# Side-chain preferences of a minibinder against a secreted protein

A phenylalanine projects from a β-strand at the middle of this site, with other aromatic side chains, a valine and glycines nearby. The target is identified only as a secreted protein, and the sequence may be one domain of it.

Target sequence: MPSARHALLAAGLTTAATVATLGLAPGAAVAAPTSTPTISVDWFGTTEPHAHTATVRGRFACGAERGLAYIEVHLSQRARRTSVTGFGFGVIGACTEGRTAGTWTATIPADQGRFRPGPATTIARLVVEPNSLTETTERVRLRPRCARP

Starting minibinder, 63 residues: SEERERIKAEMREELAEELRELVEEMDEILRRGEGNPDDEYHRALDRVDQRMIKVLYRYYALQ

A model of the two together, with the target as the first chain:
């Protein structure tokens, strides 16, 4: 869905609020959100062989950082004696008081060749301008994309 | 050189301003479509998303 970013953001916020019931543990307040941004990559992504792209996705949290924000994504995949790499972006827009967490999706064009089904390595960097950069490196498994309705 | 870096900084700032304008456009689309997202809402968000991606490639290249 083209607006999955928005729906997942709303659902994530609602789920987080529900989980934050403060009465469950005496003396253990719900941990305050960290001031440090976080980024994660989902374990599964897809390949789009006709477009020479792969799609990866994940979640982000801004922490206390505010400003223009986006995800830099490097994807690499080794097969036998060759490798396929690519670079792209997950679009967030901005970290604001009304948008401090959500999901991201990035479609990564291959520099040469094609991404294939199977393991790949993602380096995802959450950037919040002017000076915040938070990085994670994750293995992902790419699967063939099914036709969409 | 110092001149090359100054030119790159100016170009990056112009692209950053373009990104800010696109964020404002995205937020307006989100606000308008609240409660009744139709086909135009989805197309408009996709168009802004694609424009932001294009600007980000240029912005990144100037690092």
């Amino acid at each position: 869905m083209p607006s999955a970013r928005h729906a997942l953001l709303a659902a994530g916020l609602t789920t987080a609020a529900t989980v934050a019931t403060l009465g469950l543990a005496p003396g253990a307040a719900v941990a305050a959100p960290t001031s440090t941004p976080t980024i994660s990559v989902d374990w599964f992504g897809t390949t789009e062989p006709h477009a020479h792209t792969a799609t990866v996705r994940g979640r982000f949290a801004c922490g206390a950082e505010r400003g223009l924000a986006y995800i830099e994504v490097h994807l690499s995949q080794r097969a036998r004696r060759t490798s396929v790499t690519g670079f792209g972006f997950g679009v967030i827009g901005a970290c604001t008081e009304g948008r401090t967490a959500g999901t991201w999706t990035a479609t990564i064009p291959a520099d040469q060749g094609r991404f294939r089904p199977g393991p790949a390595t993602t380096i995802a960097r959450l950037v919040v301008e002017p000076n915040s950069l938070t990085e994670t490196t994750e293995r992902v498994r790419l699967r063939p994309r099914c036709a969409r309705p | 050189s110092e001149e090359r870096e100054r030119i790159k900084a100016e170009m990056r700032e112009e692209l950053a301003e373009e990104l800010r304008e696109l964020v404002e456009e995205m937020d307006e689309i989100l606000r308008r479509g609240e409660g009744n997202p139709d086909d135009e809402y989805h197309r408009a968000l996709d168009r802004v998303d694609q424009r932001m991606i294009k600007v980000l490639y240029r912005y990144y290249a100037l690092q």

Every structure and binding outcome here comes from computational prediction, and none is measured.

In the starting design, binder helix 1 lies against target Leu68, Gly93 and Arg99, while helix 2 covers target Val91, Tyr70, Phe87 and Phe89. Both also reach the target's N-terminal segment. All substitutions are in the binder, and each is made on the running best, initially the starting design.

## 1. Position 23

With leucine in place of Val23, the binder is predicted to underperform the running best by a wide margin. The helix 1 valine rests on target Gly93, whereas the variant has no reliably modelled binding position. Glycine lets a helix approach closely, so the longer leucine may not fit.

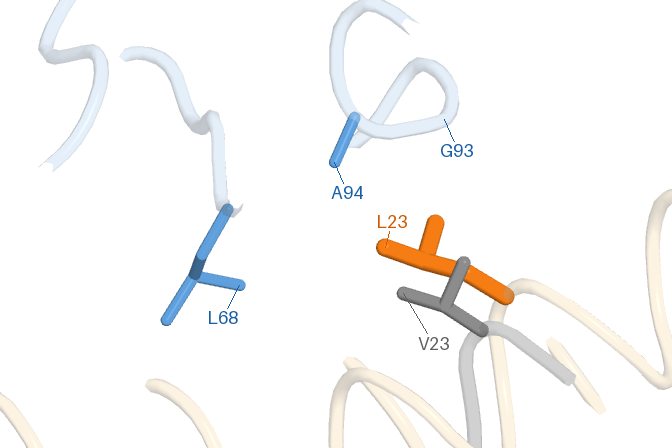
Leucine in place of Val23 near target Leu68, Gly93 and Ala94, with the old side chain gray, the new one orange and target residues blue. Here and below, any dashes link polar atoms that lie close in one sampled model; the text goes by what most predictions agree on, which may be fewer bonds.

## 2. Position 52

The variant with asparagine in place of Met52 has much weaker predicted binding than the running best. Methionine on helix 2 lies against target Val91, and with asparagine the docking becomes uncertain. A short polar amide is probably a poor partner for this hydrophobic spot.

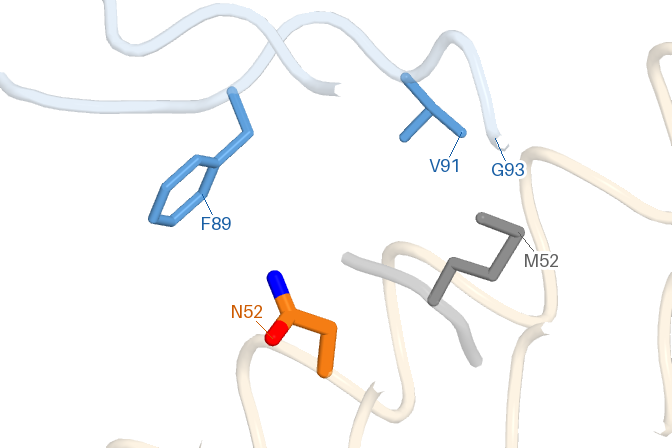
Asparagine in place of Met52, overlaid on the earlier pose, with target Phe89, Val91 and Gly93.

## 3. Position 57

The computed outcome for tryptophan in place of Tyr57, against the running best, is a large loss. This helix 2 tyrosine contacts target Phe87 and Phe89 and hydrogen-bonds to the Phe87 backbone. The variant cannot be placed with confidence, perhaps because tryptophan is bulkier and lacks the hydroxyl.

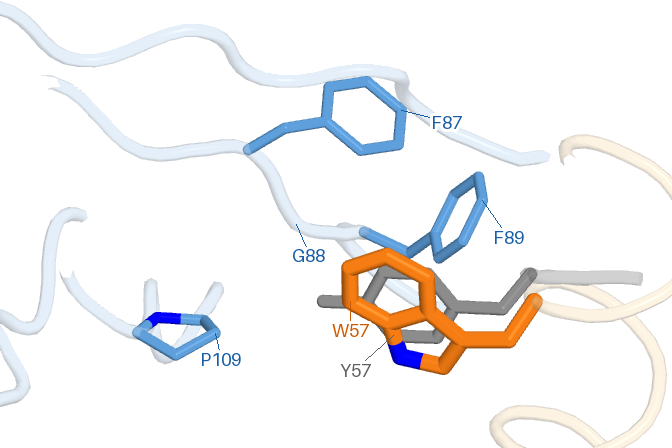
Tryptophan in place of Tyr57, with target Phe87, Gly88, Phe89 and Pro109.

## 4. Position 45

Alanine in place of Leu45 leads to a steep drop in predicted affinity. The helix 2 leucine only grazes target Ser3 and His6, yet the variant yields no dependable complex. Those contacts do not explain the loss, though leucine might support the binder's own fold.

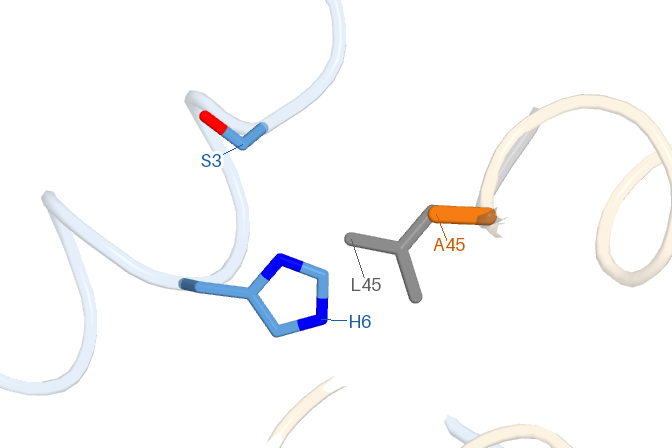
Alanine in place of Leu45, overlaid on the earlier pose, with target Ser3 and His6.

## 5. Position 45

Serine in place of Leu45 leaves modelled target engagement greatly reduced relative to the running best. Again, light contact with target Ser3 and His6 gives way to uncertain docking. Both polar and nonpolar small residues fare badly, which suggests that leucine's bulk matters.

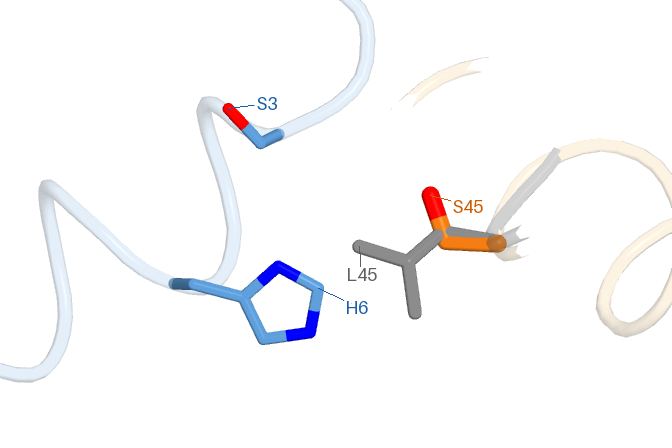
Serine in place of Leu45, overlaid on the earlier pose, with target Ser3 and His6.

## 6. Position 42

The variant with glutamine in place of His42 is judged far worse than the running best in predicted binding. The helix 2 histidine sits against target Pro2, while the variant has no clear placement. A flat ring may suit proline better than a flexible amide does.

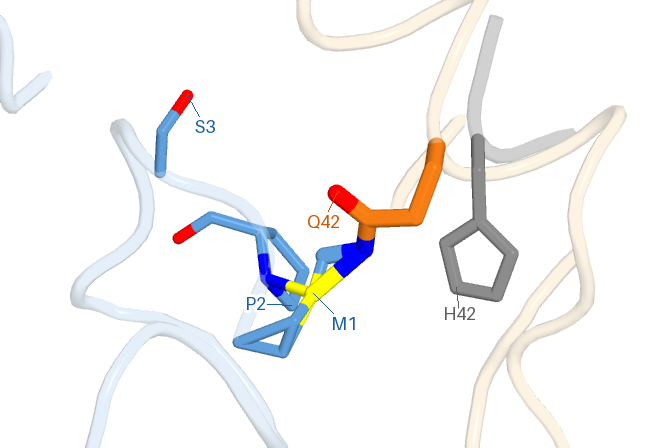
Glutamine in place of His42, with target Met1, Pro2 and Ser3.

## 7. Position 16

With leucine in place of Ala16, the binder is predicted to outperform the running best by a wide margin. Alanine on helix 1 scarcely reaches target Leu68, whereas leucine lies against target Glu129. Binder Tyr60 gains contact with target Tyr70 and a hydrogen bond to target Glu72, while binder Tyr59 loses both its packing and its hydrogen bond with Glu129.

The larger side chain plausibly fills a gap and shifts how the helices sit. This substitution is carried forward in the new running best.

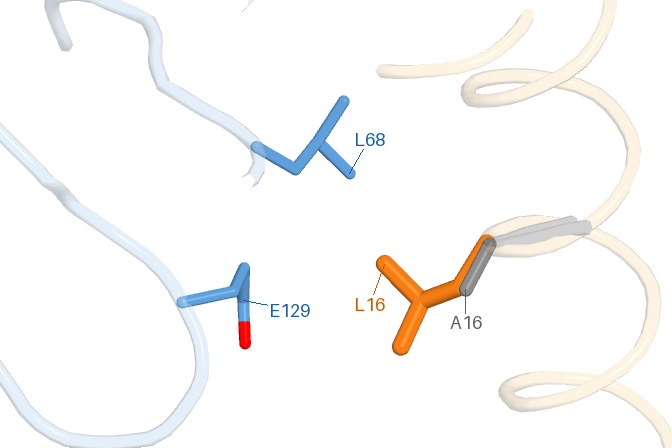
Leucine in place of Ala16, with target Leu68 and Glu129.

## 8. Position 56

For glutamate in place of Leu56, predicted binding is much weaker than that of the running best. Leucine on helix 2 nestles against target Tyr70 and Phe89, and the variant lacks a trustworthy bound arrangement. Burying a carboxylate against these rings is likely to be costly.

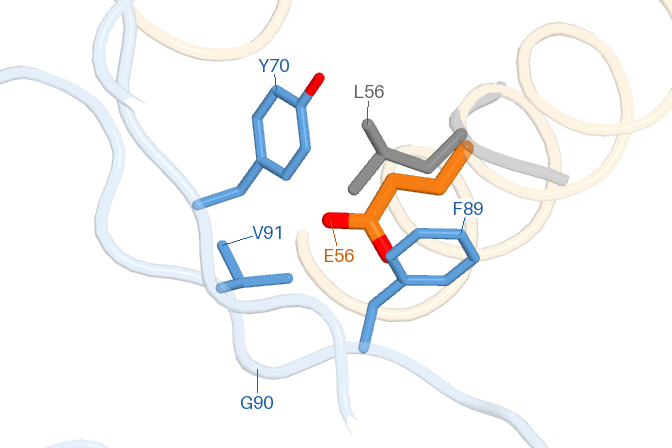
Glutamate in place of Leu56, overlaid on the earlier pose, with target Tyr70, Phe89 and Val91.

## 9. Position 49

The predicted outcome for asparagine in place of Asp49, compared with the running best, is a loss. This helix 2 aspartate forms a salt bridge with target Arg5 in the starting design, but in the running best it only brushes target Val91. Asparagine meets Val91 more fully, so the contacts leave the decline unexplained.

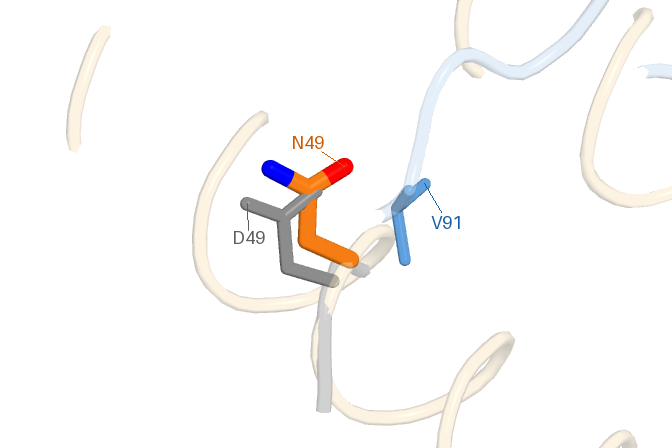
Asparagine in place of Asp49, with target Val91.

## 10. Position 52

Arginine in place of Met52 brings a large loss of predicted affinity. Methionine's contact with target Val91 gives way to an unreliable complex. Since long, charged arginine and short, neutral asparagine both do poorly, the position appears to need hydrophobic character.

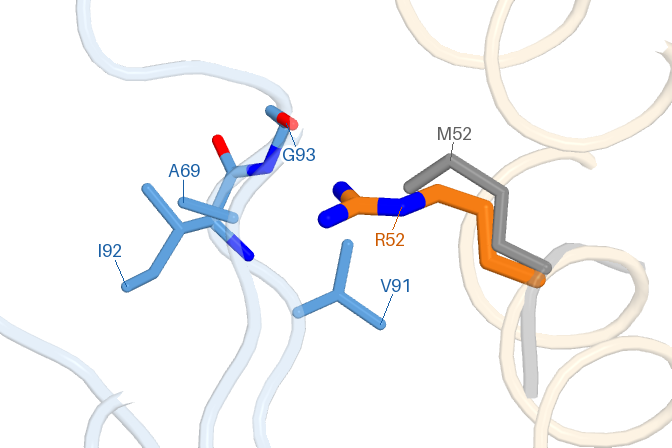
Arginine in place of Met52, overlaid on the earlier pose, with target Val91, Ile92 and Gly93.

## 11. Position 23

With tyrosine in place of Val23, modelled engagement is sharply reduced relative to the running best. Tyrosine keeps the contact with target Gly93, adds target Leu68, Ala69 and Ala94, and hydrogen-bonds to the Ala69 backbone. However, binder Leu19 loses its hold on Leu68. As with leucine here, extra bulk may disturb the seating of helix 1, outweighing the added contacts.

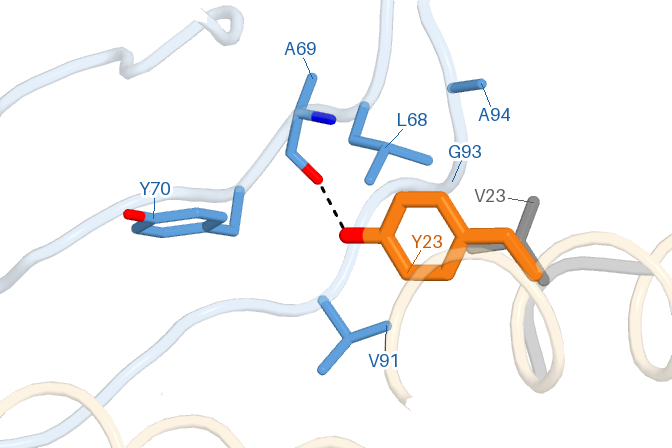
Tyrosine in place of Val23, with target Leu68, Ala69, Gly93 and Ala94.

## 12. Position 16

The variant with valine in place of Leu16 is judged far worse than the running best in computed binding. Valine gives up the contact with target Glu129 and, like alanine, only skims target Leu68. Leucine's reach seems to matter more than hydrophobicity alone.

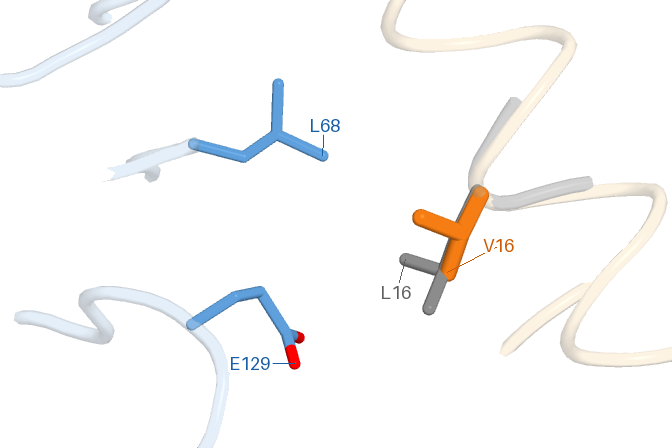
Valine in place of Leu16, with target Leu68 and Glu129.

## 13. Position 57

With leucine in place of Tyr57, the binder is expected to underperform the running best. Leucine retains target Phe89 but loses target Phe87 and Gly88, along with the backbone hydrogen bond. A new contact from binder Ile53 to Phe89 does not compensate. Together with the tryptophan result, this suggests that the strand suits tyrosine's particular ring and hydroxyl.

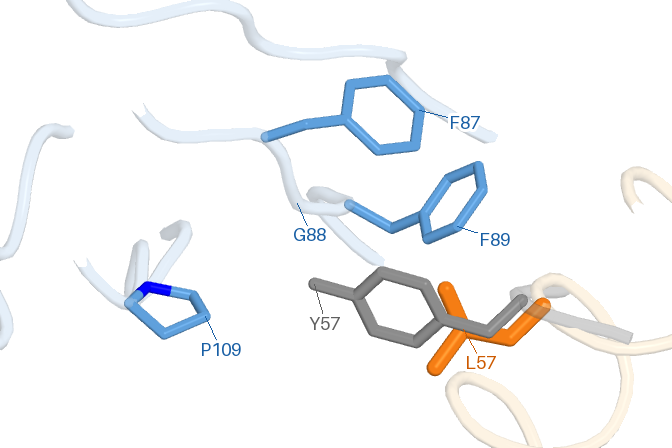
Leucine in place of Tyr57, with target Phe87, Gly88, Phe89 and Pro109.

## 14. Position 53

For leucine in place of Ile53, predicted binding is weaker than that of the running best. This helix 2 position keeps target Val91 and adds target Phe89. Elsewhere, binder Tyr57 no longer packs against target Phe87, nor binder Tyr60 against target Tyr70. The changed branching may gain a local contact at the expense of its aromatic neighbours.

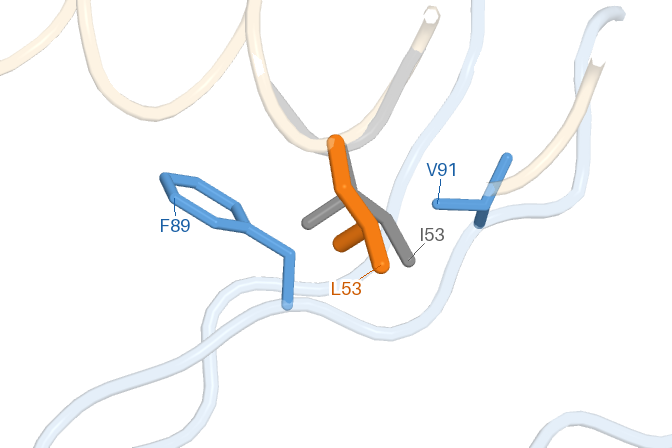
Leucine in place of Ile53, the old binder overlaid on the new pose, with target Phe89 and Val91.

## 15. Position 26

The predicted outcome for glutamine in place of Met26, against the running best, is a wash. Methionine on helix 1 makes only glancing contact with target Ile92, Gly93 and Arg99. Glutamine hydrogen-bonds to Arg99 and the Ile92 backbone, but these bonds may merely repay the cost of shedding water. The substitution is not kept.

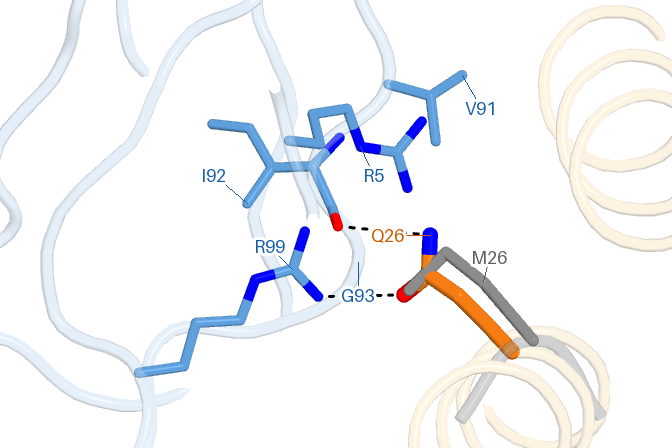
Glutamine in place of Met26, with target Ile92, Gly93 and Arg99.

## 16. Position 56

Phenylalanine in place of Leu56 causes a steep fall in predicted affinity. Leucine fits against target Tyr70 and Phe89, whereas the variant's placement is doubtful. Although an aromatic ring is chemically compatible with those neighbours, it is probably too large for the space.

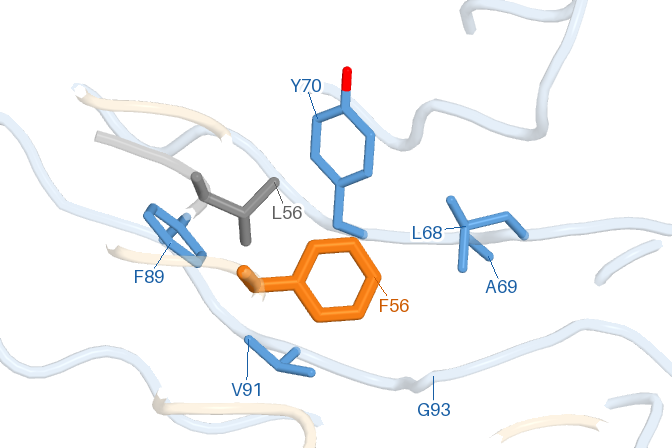
Phenylalanine in place of Leu56, with target Tyr70, Phe89 and Val91.

## 17. Position 30

Threonine in place of Leu30 leaves modelled engagement comparable to the running best. The helix 1 leucine lightly touches target Arg99, and threonine makes no lasting target contact. Binder Tyr59 regains its hydrogen bond to target Glu129 without evident net benefit. The position appears peripheral, and leucine stays.

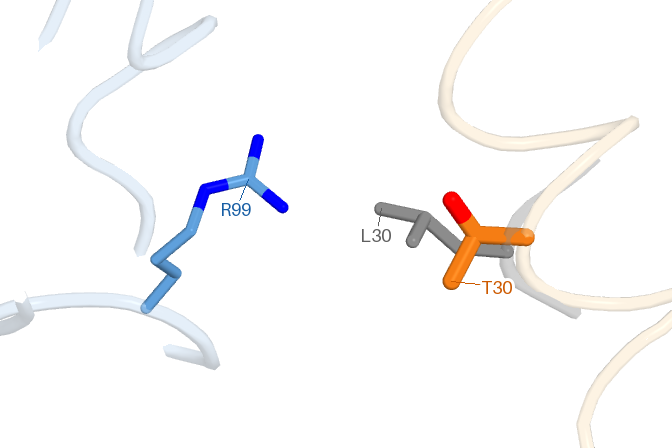
Threonine in place of Leu30, with target Arg99.

## 18. Position 56

The variant with isoleucine in place of Leu56 is judged far worse than the running best in predicted binding. Even this isomer turns the fit against target Tyr70 and Phe89 into an uncertain complex. Alongside glutamate and phenylalanine, it implies that leucine's shape matters as well as its hydrophobicity.

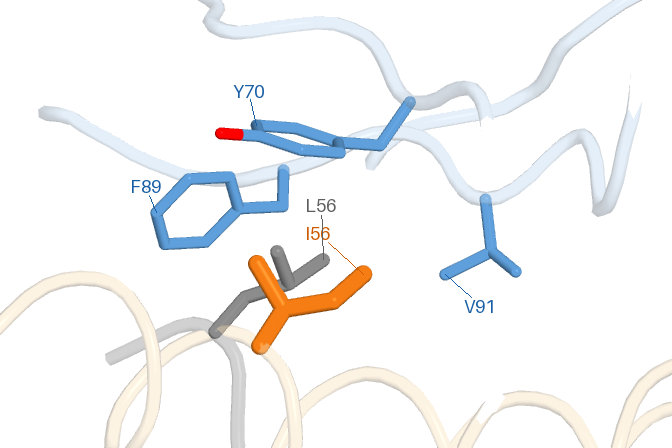
Isoleucine in place of Leu56, with target Tyr70, Phe89 and Val91.

## 19. Position 26

With arginine in place of Met26, the binder is predicted to outperform the running best. Where methionine only skirts target Ile92, Gly93 and Arg99, arginine lies against target Val91 and hydrogen-bonds to the Ile92 backbone. Glutamine also bonds to that backbone without a gain, so the advantage may come from the added packing or the positive charge. This substitution is carried forward.

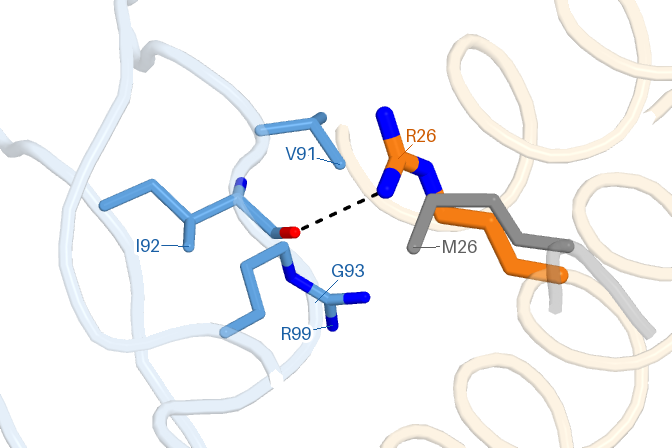
Arginine in place of Met26, with target Val91, Ile92, Gly93 and Arg99.

## The overall best design

Variant 19 is the overall best, combining leucine in place of Ala16 with arginine in place of Met26. Its predicted binding is far better than that of the starting design, and its interface is modelled with confidence.

Final sequence: SEERERIKAEMREELLEELRELVEERDEILRRGEGNPDDEYHRALDRVDQRMIKVLYRYYALQ

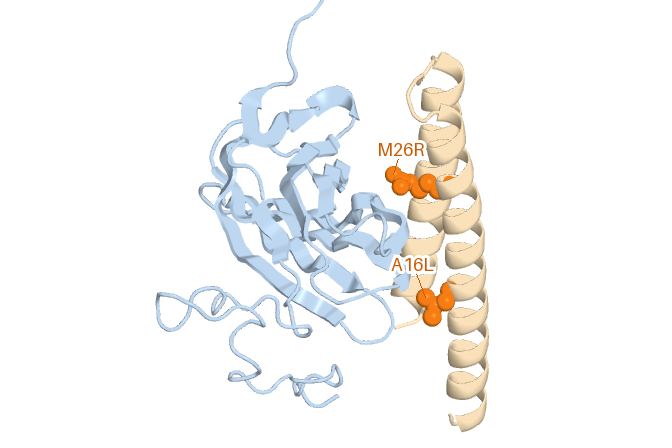
The whole final complex, with the target pale blue, the binder pale orange and side chains that differ from the start as orange spheres.

## What this target wants from a binder

The predictions favor a closely fitted, largely hydrophobic face on helix 2. Binder Met52 and Ile53 cover target Val91, and binder Leu56 meets target Tyr70 and Phe89. Tyrosines at binder positions 57 and 60 combine aromatic packing with hydrogen bonds, the first to the target's Phe87 backbone and the second to its Tyr70 and Glu72.

On helix 1, they favor leucine's reach at position 16, a compact valine at 23, and arginine at 26, which both packs and bonds to the target backbone. Binder Leu19 rests on target Leu68, and binder Asp27 forms a salt bridge with target Arg99, although these two positions, like 60, are not varied.

The changes to avoid, according to the predictions, are extra bulk opposite target Gly93, polar or charged residues at binder positions 52 and 56, and even conservative-looking swaps at 53, 56 and 57. Binder His42, Leu45 and Asp49 are also best retained despite their modest contacts. An added contact is favored only when it suits the fit of the whole interface.